Interviewer: This site on ClpS, the Clp protease adapter protein from Cyanophyceae, sets greasy methionines and valines among charged and polar side chains. How does a binder cover the former while accommodating the latter?

The target is: MPVETIQQSSTSTIRKPAPRYRVLLHNDDFNSMEYVVETLVKTVSSLTVPQAVSIMMEAHTNGTGLVIICAQEHAEFYSDTLKAHGLTSSIEPDE

The starting minibinder, 79 residues long, is: MKYKSEEEFIEDFERFLRRSAGKFDLYEIADAAKEEFEEFGIDSENYEELKKLDENDDVDEIIDLLAKAYFELKRRRKR

In silico complex, binder last:
Amino acid sequence: MPVETIQQSSTSTIRKPAPRYRVLLHNDDFNSMEYVVETLVKTVSSLTVPQAVSIMMEAHTNGTGLVIICAQEHAEFYSDTLKAHGLTSSIEPDE
Amino acid sequence: MKYKSEEEFIEDFERFLRRSAGKFDLYEIADAAKEEFEEFGIDSENYEELKKLDENDDVDEIIDLLAKAYFELKRRRKR
């Protein structure tokens, strides 16, 4: 018996990876540049300061900057944490 | 961001960079800026100066260039 699952068995298509989510930072007029950058790197430990600067600049120029792409549970945690620190954030599925 | 003018943005960004220079490598920030110029296909004097940055040891000149470069990226990136 090679593989048996409750779901239809196919090593190529039966189980799709869980969708990943984009964590977004939205521009706001209230927070300083230093606070945004420091909050990003403290919240998402994999971000470097240059990356946080670029994300901040993207949000400023385009209205929205992409923080990270990750699994839904982590994306919700990151976005909630950013919001708890006073930043404007949301998540959306990553196509 | 709550900045009302370009001058306020640049001044605060330079102050941010100056405070942070002891925490991280300004050359890494410069590399990130160069990558953005290349990604968006922007050919400018600030980009040319960034490519020569290893030849410059004056921290104040590096910070000035970075602030101007990031401001140019903001102005020329499509919304």

Designer: Every structure and binding outcome here comes from computation, not measurement. At the start, the binder's first helix lays F9, F13 and F16 across a patch that includes target M33, V37, V53 and M57. Its second helix reaches target P50 and S54, and its fourth meets target M57 and T61.

Interviewer: Assuming a binder with M1->A/F13->E/R19->I were built, would it beat the starting design?

Designer: Probably not; it is predicted to fall short, with no reliable bound arrangement. Originally, binder M1 touches target D28, M56 and H60, binder F13 covers target M33 and V53, and binder R19 pairs with target E34. Burying a charge or losing that salt bridge could hurt, but the changes cannot be separated.

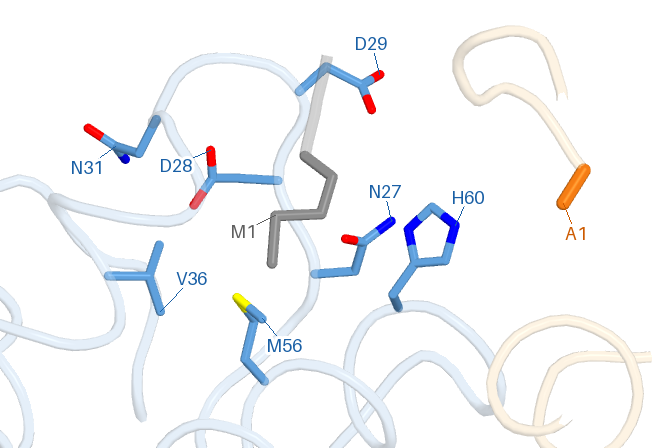
Binder M1->A is overlaid on the earlier pose near target D28, M56 and H60, with the old side chain gray, the new orange and target residues blue. In every panel, a dashed line is a polar contact in that particular model; the text counts only contacts that most of the models share.

Interviewer: Is Y3->H/F13->Y/E36->V an improvement or a regression?

Designer: A predicted regression, so the start remains the running best. Binder Y3 and F13 both lean on target M33, and binder E36 hydrogen-bonds to target S54. The rings become more polar and valine cannot make that bond, but the variant's placement is too uncertain to say what matters.

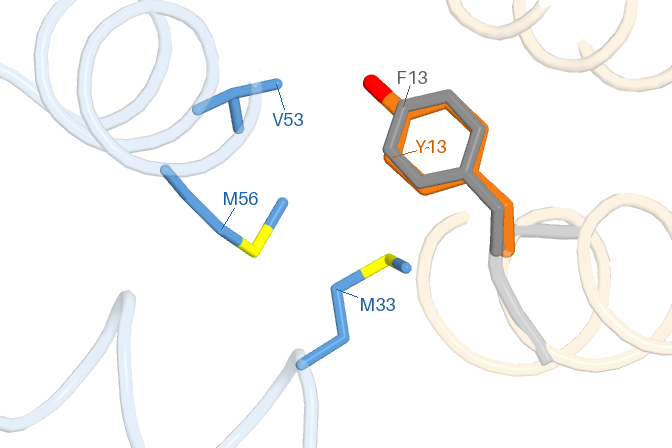
Binder F13->Y is overlaid on the earlier pose beside target M33, V53 and M56.

Interviewer: Is M1->A/R19->K/K23->Q deleterious to binding?

Designer: No, it is predicted to be advantageous, and becomes the running best. In the first helix, K19 keeps the salt bridge to target E34, while Q23 gives up the one to target E38. The binder's terminal A1 makes no lasting contact. The binder shifts, bringing its E28 onto target P50 and its I29 onto target V53, although its E36 leaves target S54 and nears the like-charged target E58. The new seating may outweigh those losses, but no single change earns the credit.

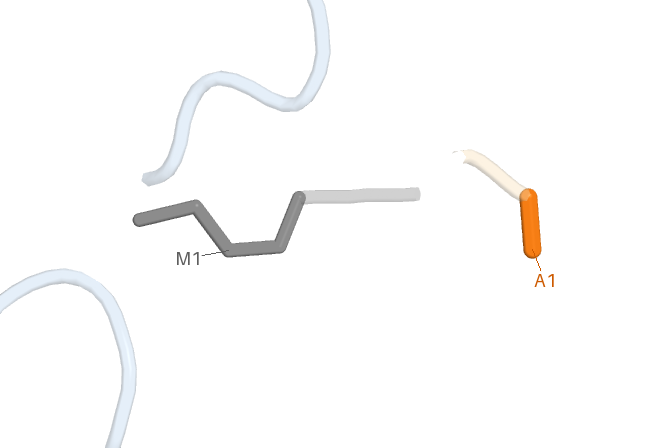
Binder M1->A is shown with the old binder overlaid on the new pose.

Interviewer: If we make Y70->F, do we lose affinity?

Designer: No, predicted affinity rises greatly, and the change is kept. Either ring in this fourth-helix position rests on target M57, and removing the hydroxyl plausibly suits that nonpolar neighbor. Binder E6, D12 and A32 also gain contacts with target H60, M33 and Q51, respectively.

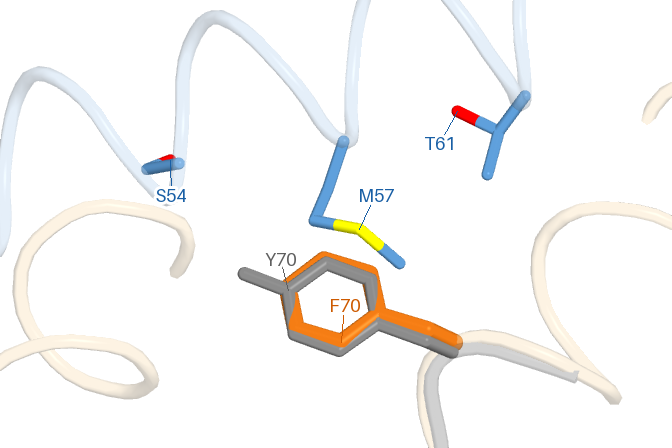
Binder Y70->F is shown beside target S54, M57 and T61.

Interviewer: Would a K4->Q variant beat the running best?

Designer: Probably not; it is expected to fall far short. K4, in the binder's opening loop, has no stable target partner, yet the variant finds no dependable placement. The contacts do not explain this.

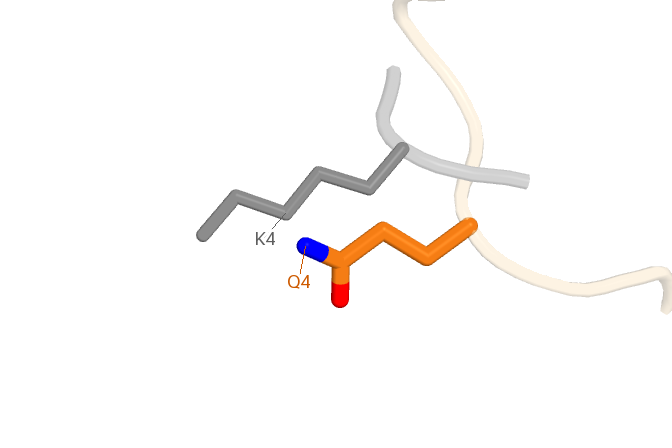
Binder K4->Q is overlaid on the earlier pose.

Interviewer: Does L73->A improve binding or set it back?

Designer: It is a large predicted setback. L73, in the fourth helix, lies against target T61, and with alanine the docking becomes uncertain. A lone methyl group is probably too short to supply that packing.

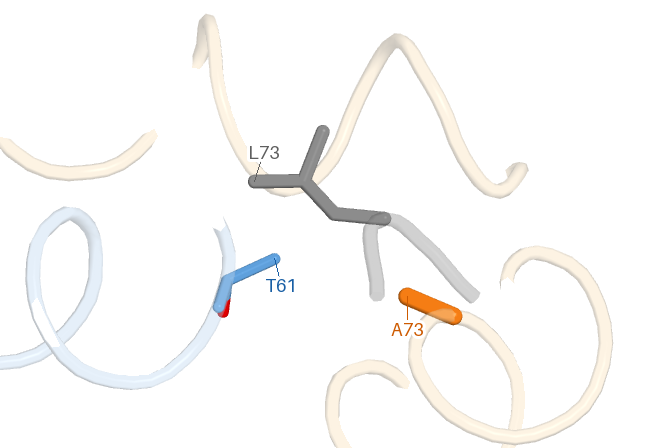
Binder L73->A is shown beside target T61.

Interviewer: Is F70->Y/K74->L/R77->I harmful?

Designer: Yes, severely, in the prediction. Along the fourth helix, residue 70 moves from target M57 to S54, residue 74 trades target T61 for M57 and E58, and residue 77 lets go of target T61 and N62, including a hydrogen bond. The shifted binder also loses its E6 and F9 contacts with target H60. Restoring tyrosine undoes an earlier gain and probably contributes, though the other changes may too.

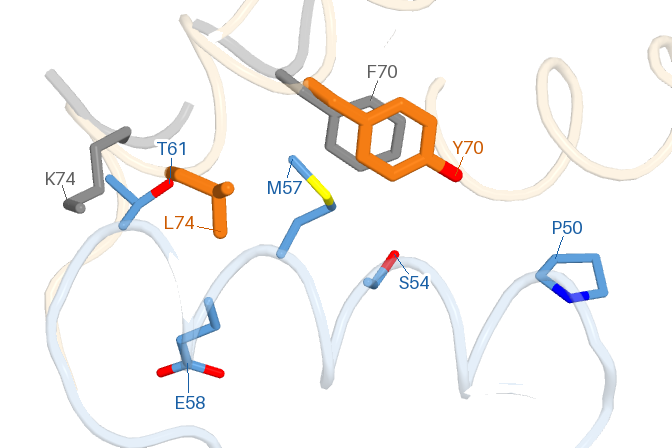
Binder K74->L and F70->Y are shown near target S54, M57, E58 and T61, with the old binder overlaid on the new pose.

Interviewer: If we make F13->Y alone, does affinity drop?

Designer: Yes, computed affinity falls sharply. Binder F13 nestles among target M33, V53 and M57, whereas the tyrosine variant has no convincing fit. Its hydroxyl would probably shed water without finding a hydrogen-bond partner.

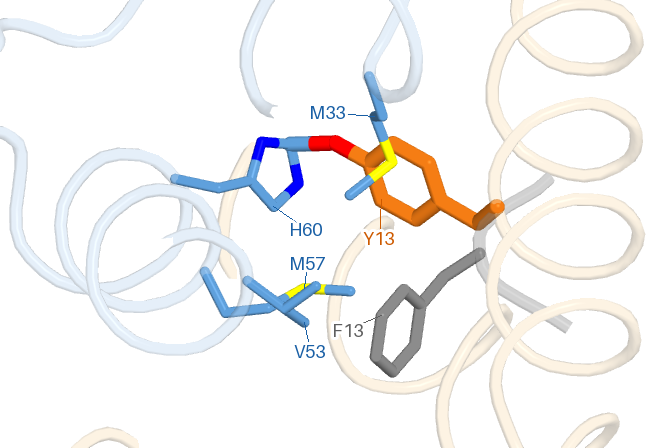
Binder F13->Y is shown among target M33, V53, M57 and H60.

Interviewer: Assuming F9->I were built, would it outdo the running best?

Designer: Most likely, yes; it is predicted to bind better and is carried forward. Binder F9 covers target M33, M57 and H60, while I9 only grazes target H60 and T61. As the binder shifts, its D12 hydrogen-bonds to target H60 and its F16 reaches target M56, while its K2 and E6 lose contacts. The smaller side chain may let the first helix settle more favorably.

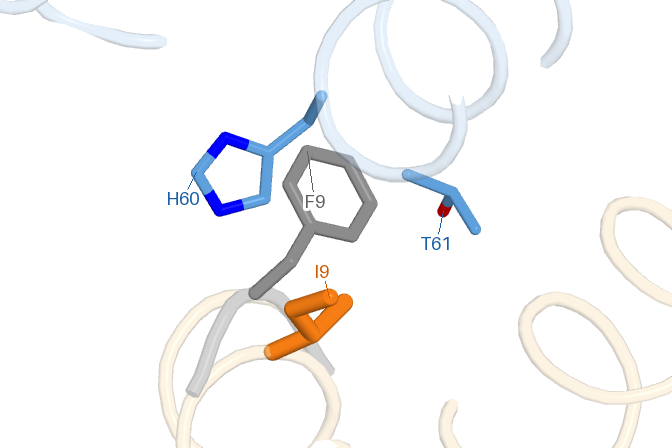
Binder F9->I is shown near target H60 and T61, with the old binder overlaid on the new pose.

Interviewer: Is D25->S a step forward or back?

Designer: A long step back in modelled binding. Neither residue in this binder loop holds on to the target, but the pose moves. The binder's opening loop gains contacts with target D29 and F30, while its D12 leaves target H60 and its F16 leaves target M56. Aspartate may help indirectly, by shaping the turn between helices.

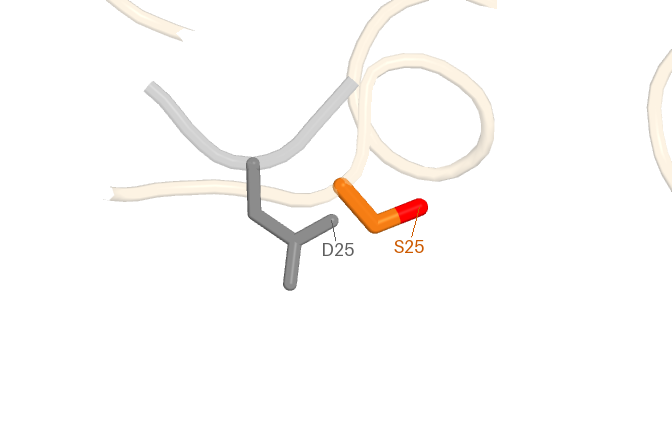
Binder D25->S is shown with no target residue near enough to draw.

Interviewer: Is L17->Y deleterious?

Designer: Yes, it is predicted to be strongly so. L17, in the first helix, touches target M57, and tyrosine keeps no regular contact. The larger, polar ring probably cannot fit the same space.

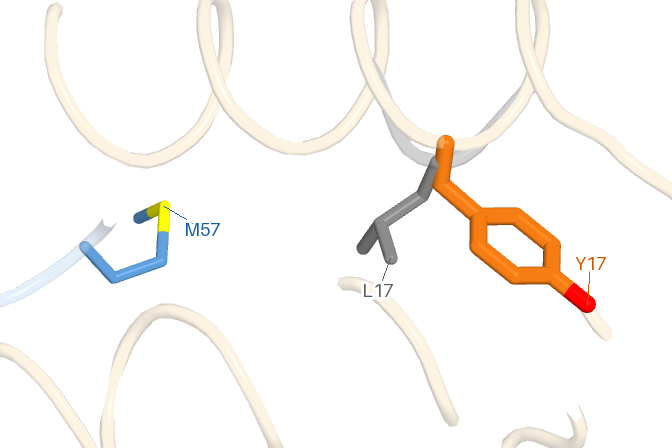
Binder L17->Y is shown beside target M57.

Interviewer: Does A33->L cost us affinity?

Designer: Yes, expected affinity falls a long way. A33, in the binder's second helix, has no persistent target contact, and leucine leaves the complex poorly defined. Crowding within the binder is possible, but the contacts offer no explanation.

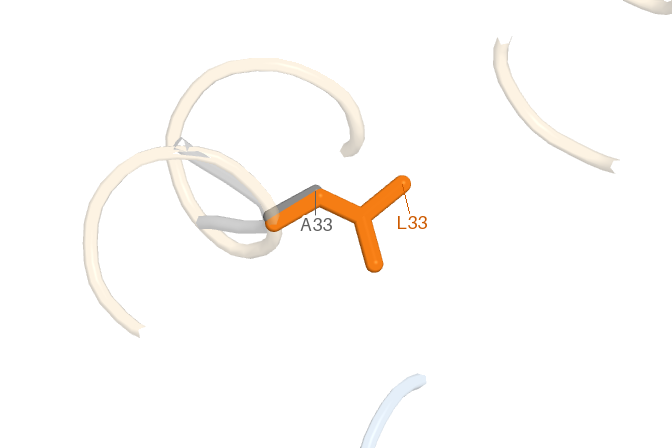
Binder A33->L is overlaid on the earlier pose.

Interviewer: Would E36->K bind better than the running best?

Designer: Probably not; the prediction is far worse. In the running best, E36 of the second helix again hydrogen-bonds to target S54, while the lysine variant has no clear docking. Lysine reverses the charge and cannot accept a hydrogen bond, and either could matter.

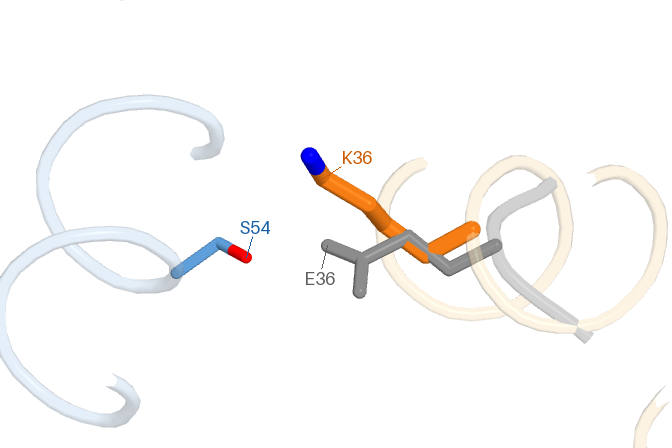
Binder E36->K is overlaid on the earlier pose beside target S54.

Interviewer: In terms of binding, is F24->V an improvement or a regression?

Designer: A large computed regression. From the loop after the first helix, F24 spans target V37, V49 and V53. Valine reaches only target V49, apparently too small to cover the patch. Binder D12 also loses target H60, and binder K74 loses its hydrogen bond to the backbone of target S54.

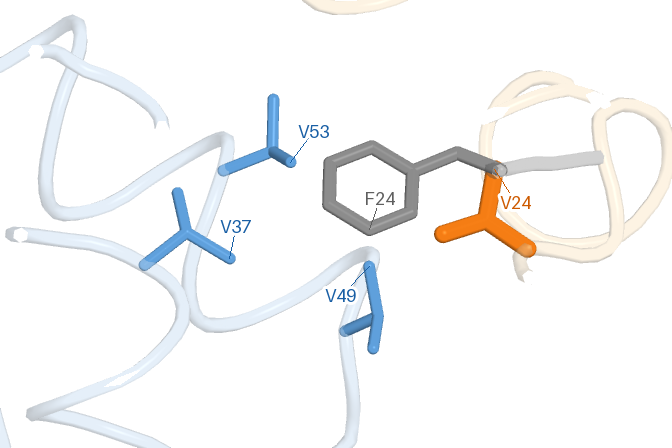
Binder F24->V is shown against target V37, V49 and V53.

Interviewer: Does F13->L harm binding?

Designer: Yes, the predicted harm is large. Binder F13 now lies against target M33, M57 and H60, and leucine yields no trustworthy arrangement. Since glutamate and tyrosine also appear in losing variants, this position seems to need both a broad ring and a nonpolar edge.

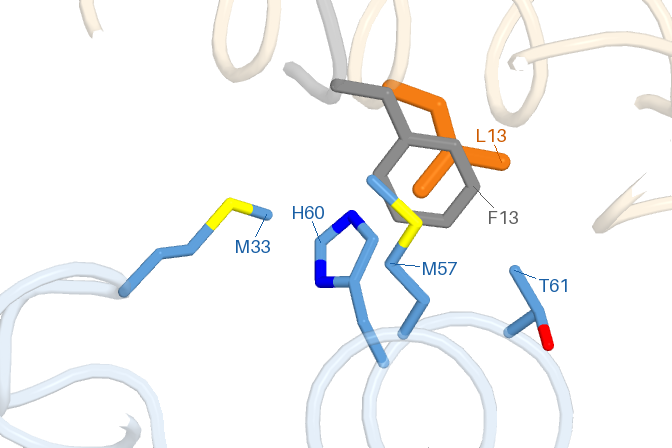
Binder F13->L is shown among target M33, M57, H60 and T61.

Interviewer: If we make E36->D, do we lose affinity?

Designer: Yes, modelled affinity drops steeply, and the binder's position becomes doubtful. Aspartate keeps the charge but is one carbon shorter. Taken with the lysine and valine variants, this suggests that the bond to target S54 needs an acceptor with glutamate's reach.

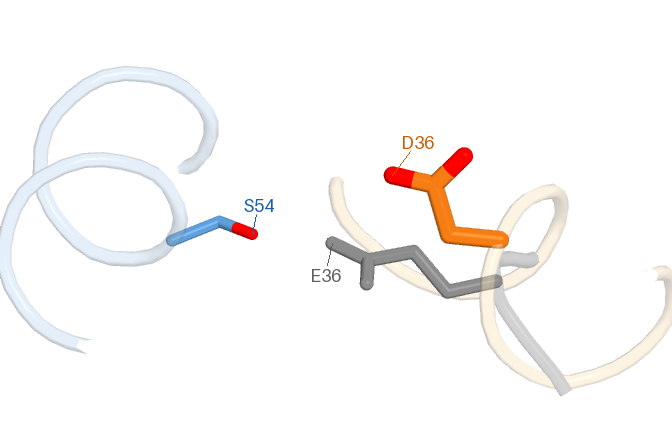
Binder E36->D is overlaid on the earlier pose beside target S54.

Interviewer: Assuming D12->L were built, would it beat the running best?

Designer: Probably not; it is predicted to trail far behind. D12, in the first helix, both touches and hydrogen-bonds to target H60. Leucine's side chain cannot form that bond, which may be why no settled complex emerges.

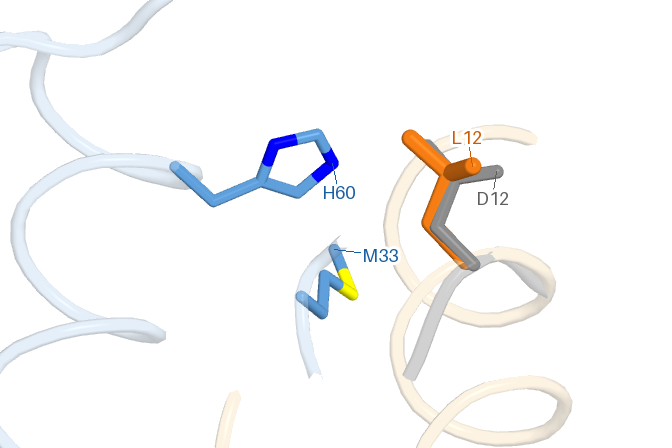
Binder D12->L is overlaid on the earlier pose near target M33 and H60.

Interviewer: Which design comes out best overall?

Designer: The one carrying M1->A/F9->I/R19->K/K23->Q/Y70->F. It is predicted to bind far better than the start, with a confidently modelled interface.

Its sequence is: AKYKSEEEIIEDFERFLRKSAGQFDLYEIADAAKEEFEEFGIDSENYEELKKLDENDDVDEIIDLLAKAFFELKRRRKR

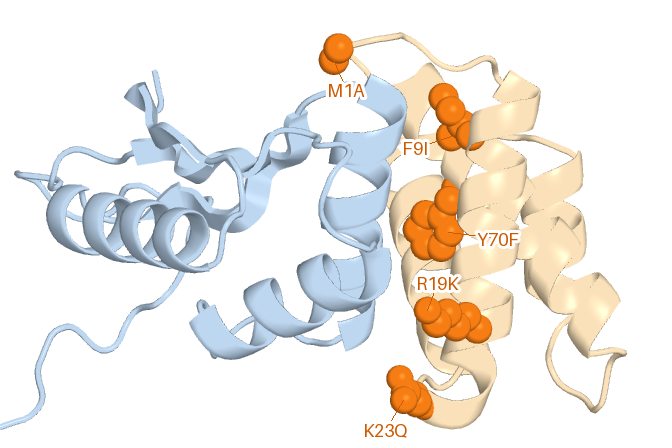
The whole final complex shows the target in pale blue and the binder in pale orange, with side chains that differ from the start as orange spheres.

Interviewer: So what does this target want from a binder?

Designer: The predictions favor a nonpolar center, with binder F13, F16, L17 and F70 around target M57, and binder F24 spanning the target's valines. Bigger is not always better, since isoleucine is preferred to phenylalanine at binder position 9.

Around that center, they favor polar partners of suitable length: binder D12 for target H60 and binder E36 for target S54. Binder K19 and R77 form salt bridges with target E34 and E58, and binder K74 hydrogen-bonds to target S54, though no variant isolates those three.

The predictions disfavor hydroxyl-bearing rings at binder positions 13, 17 and 70, smaller side chains at 13, 24 and 73, and the tested replacements for the acids at 12 and 36. They also favor keeping binder K4, D25 and A33, which appear to matter even without a lasting contact with the target.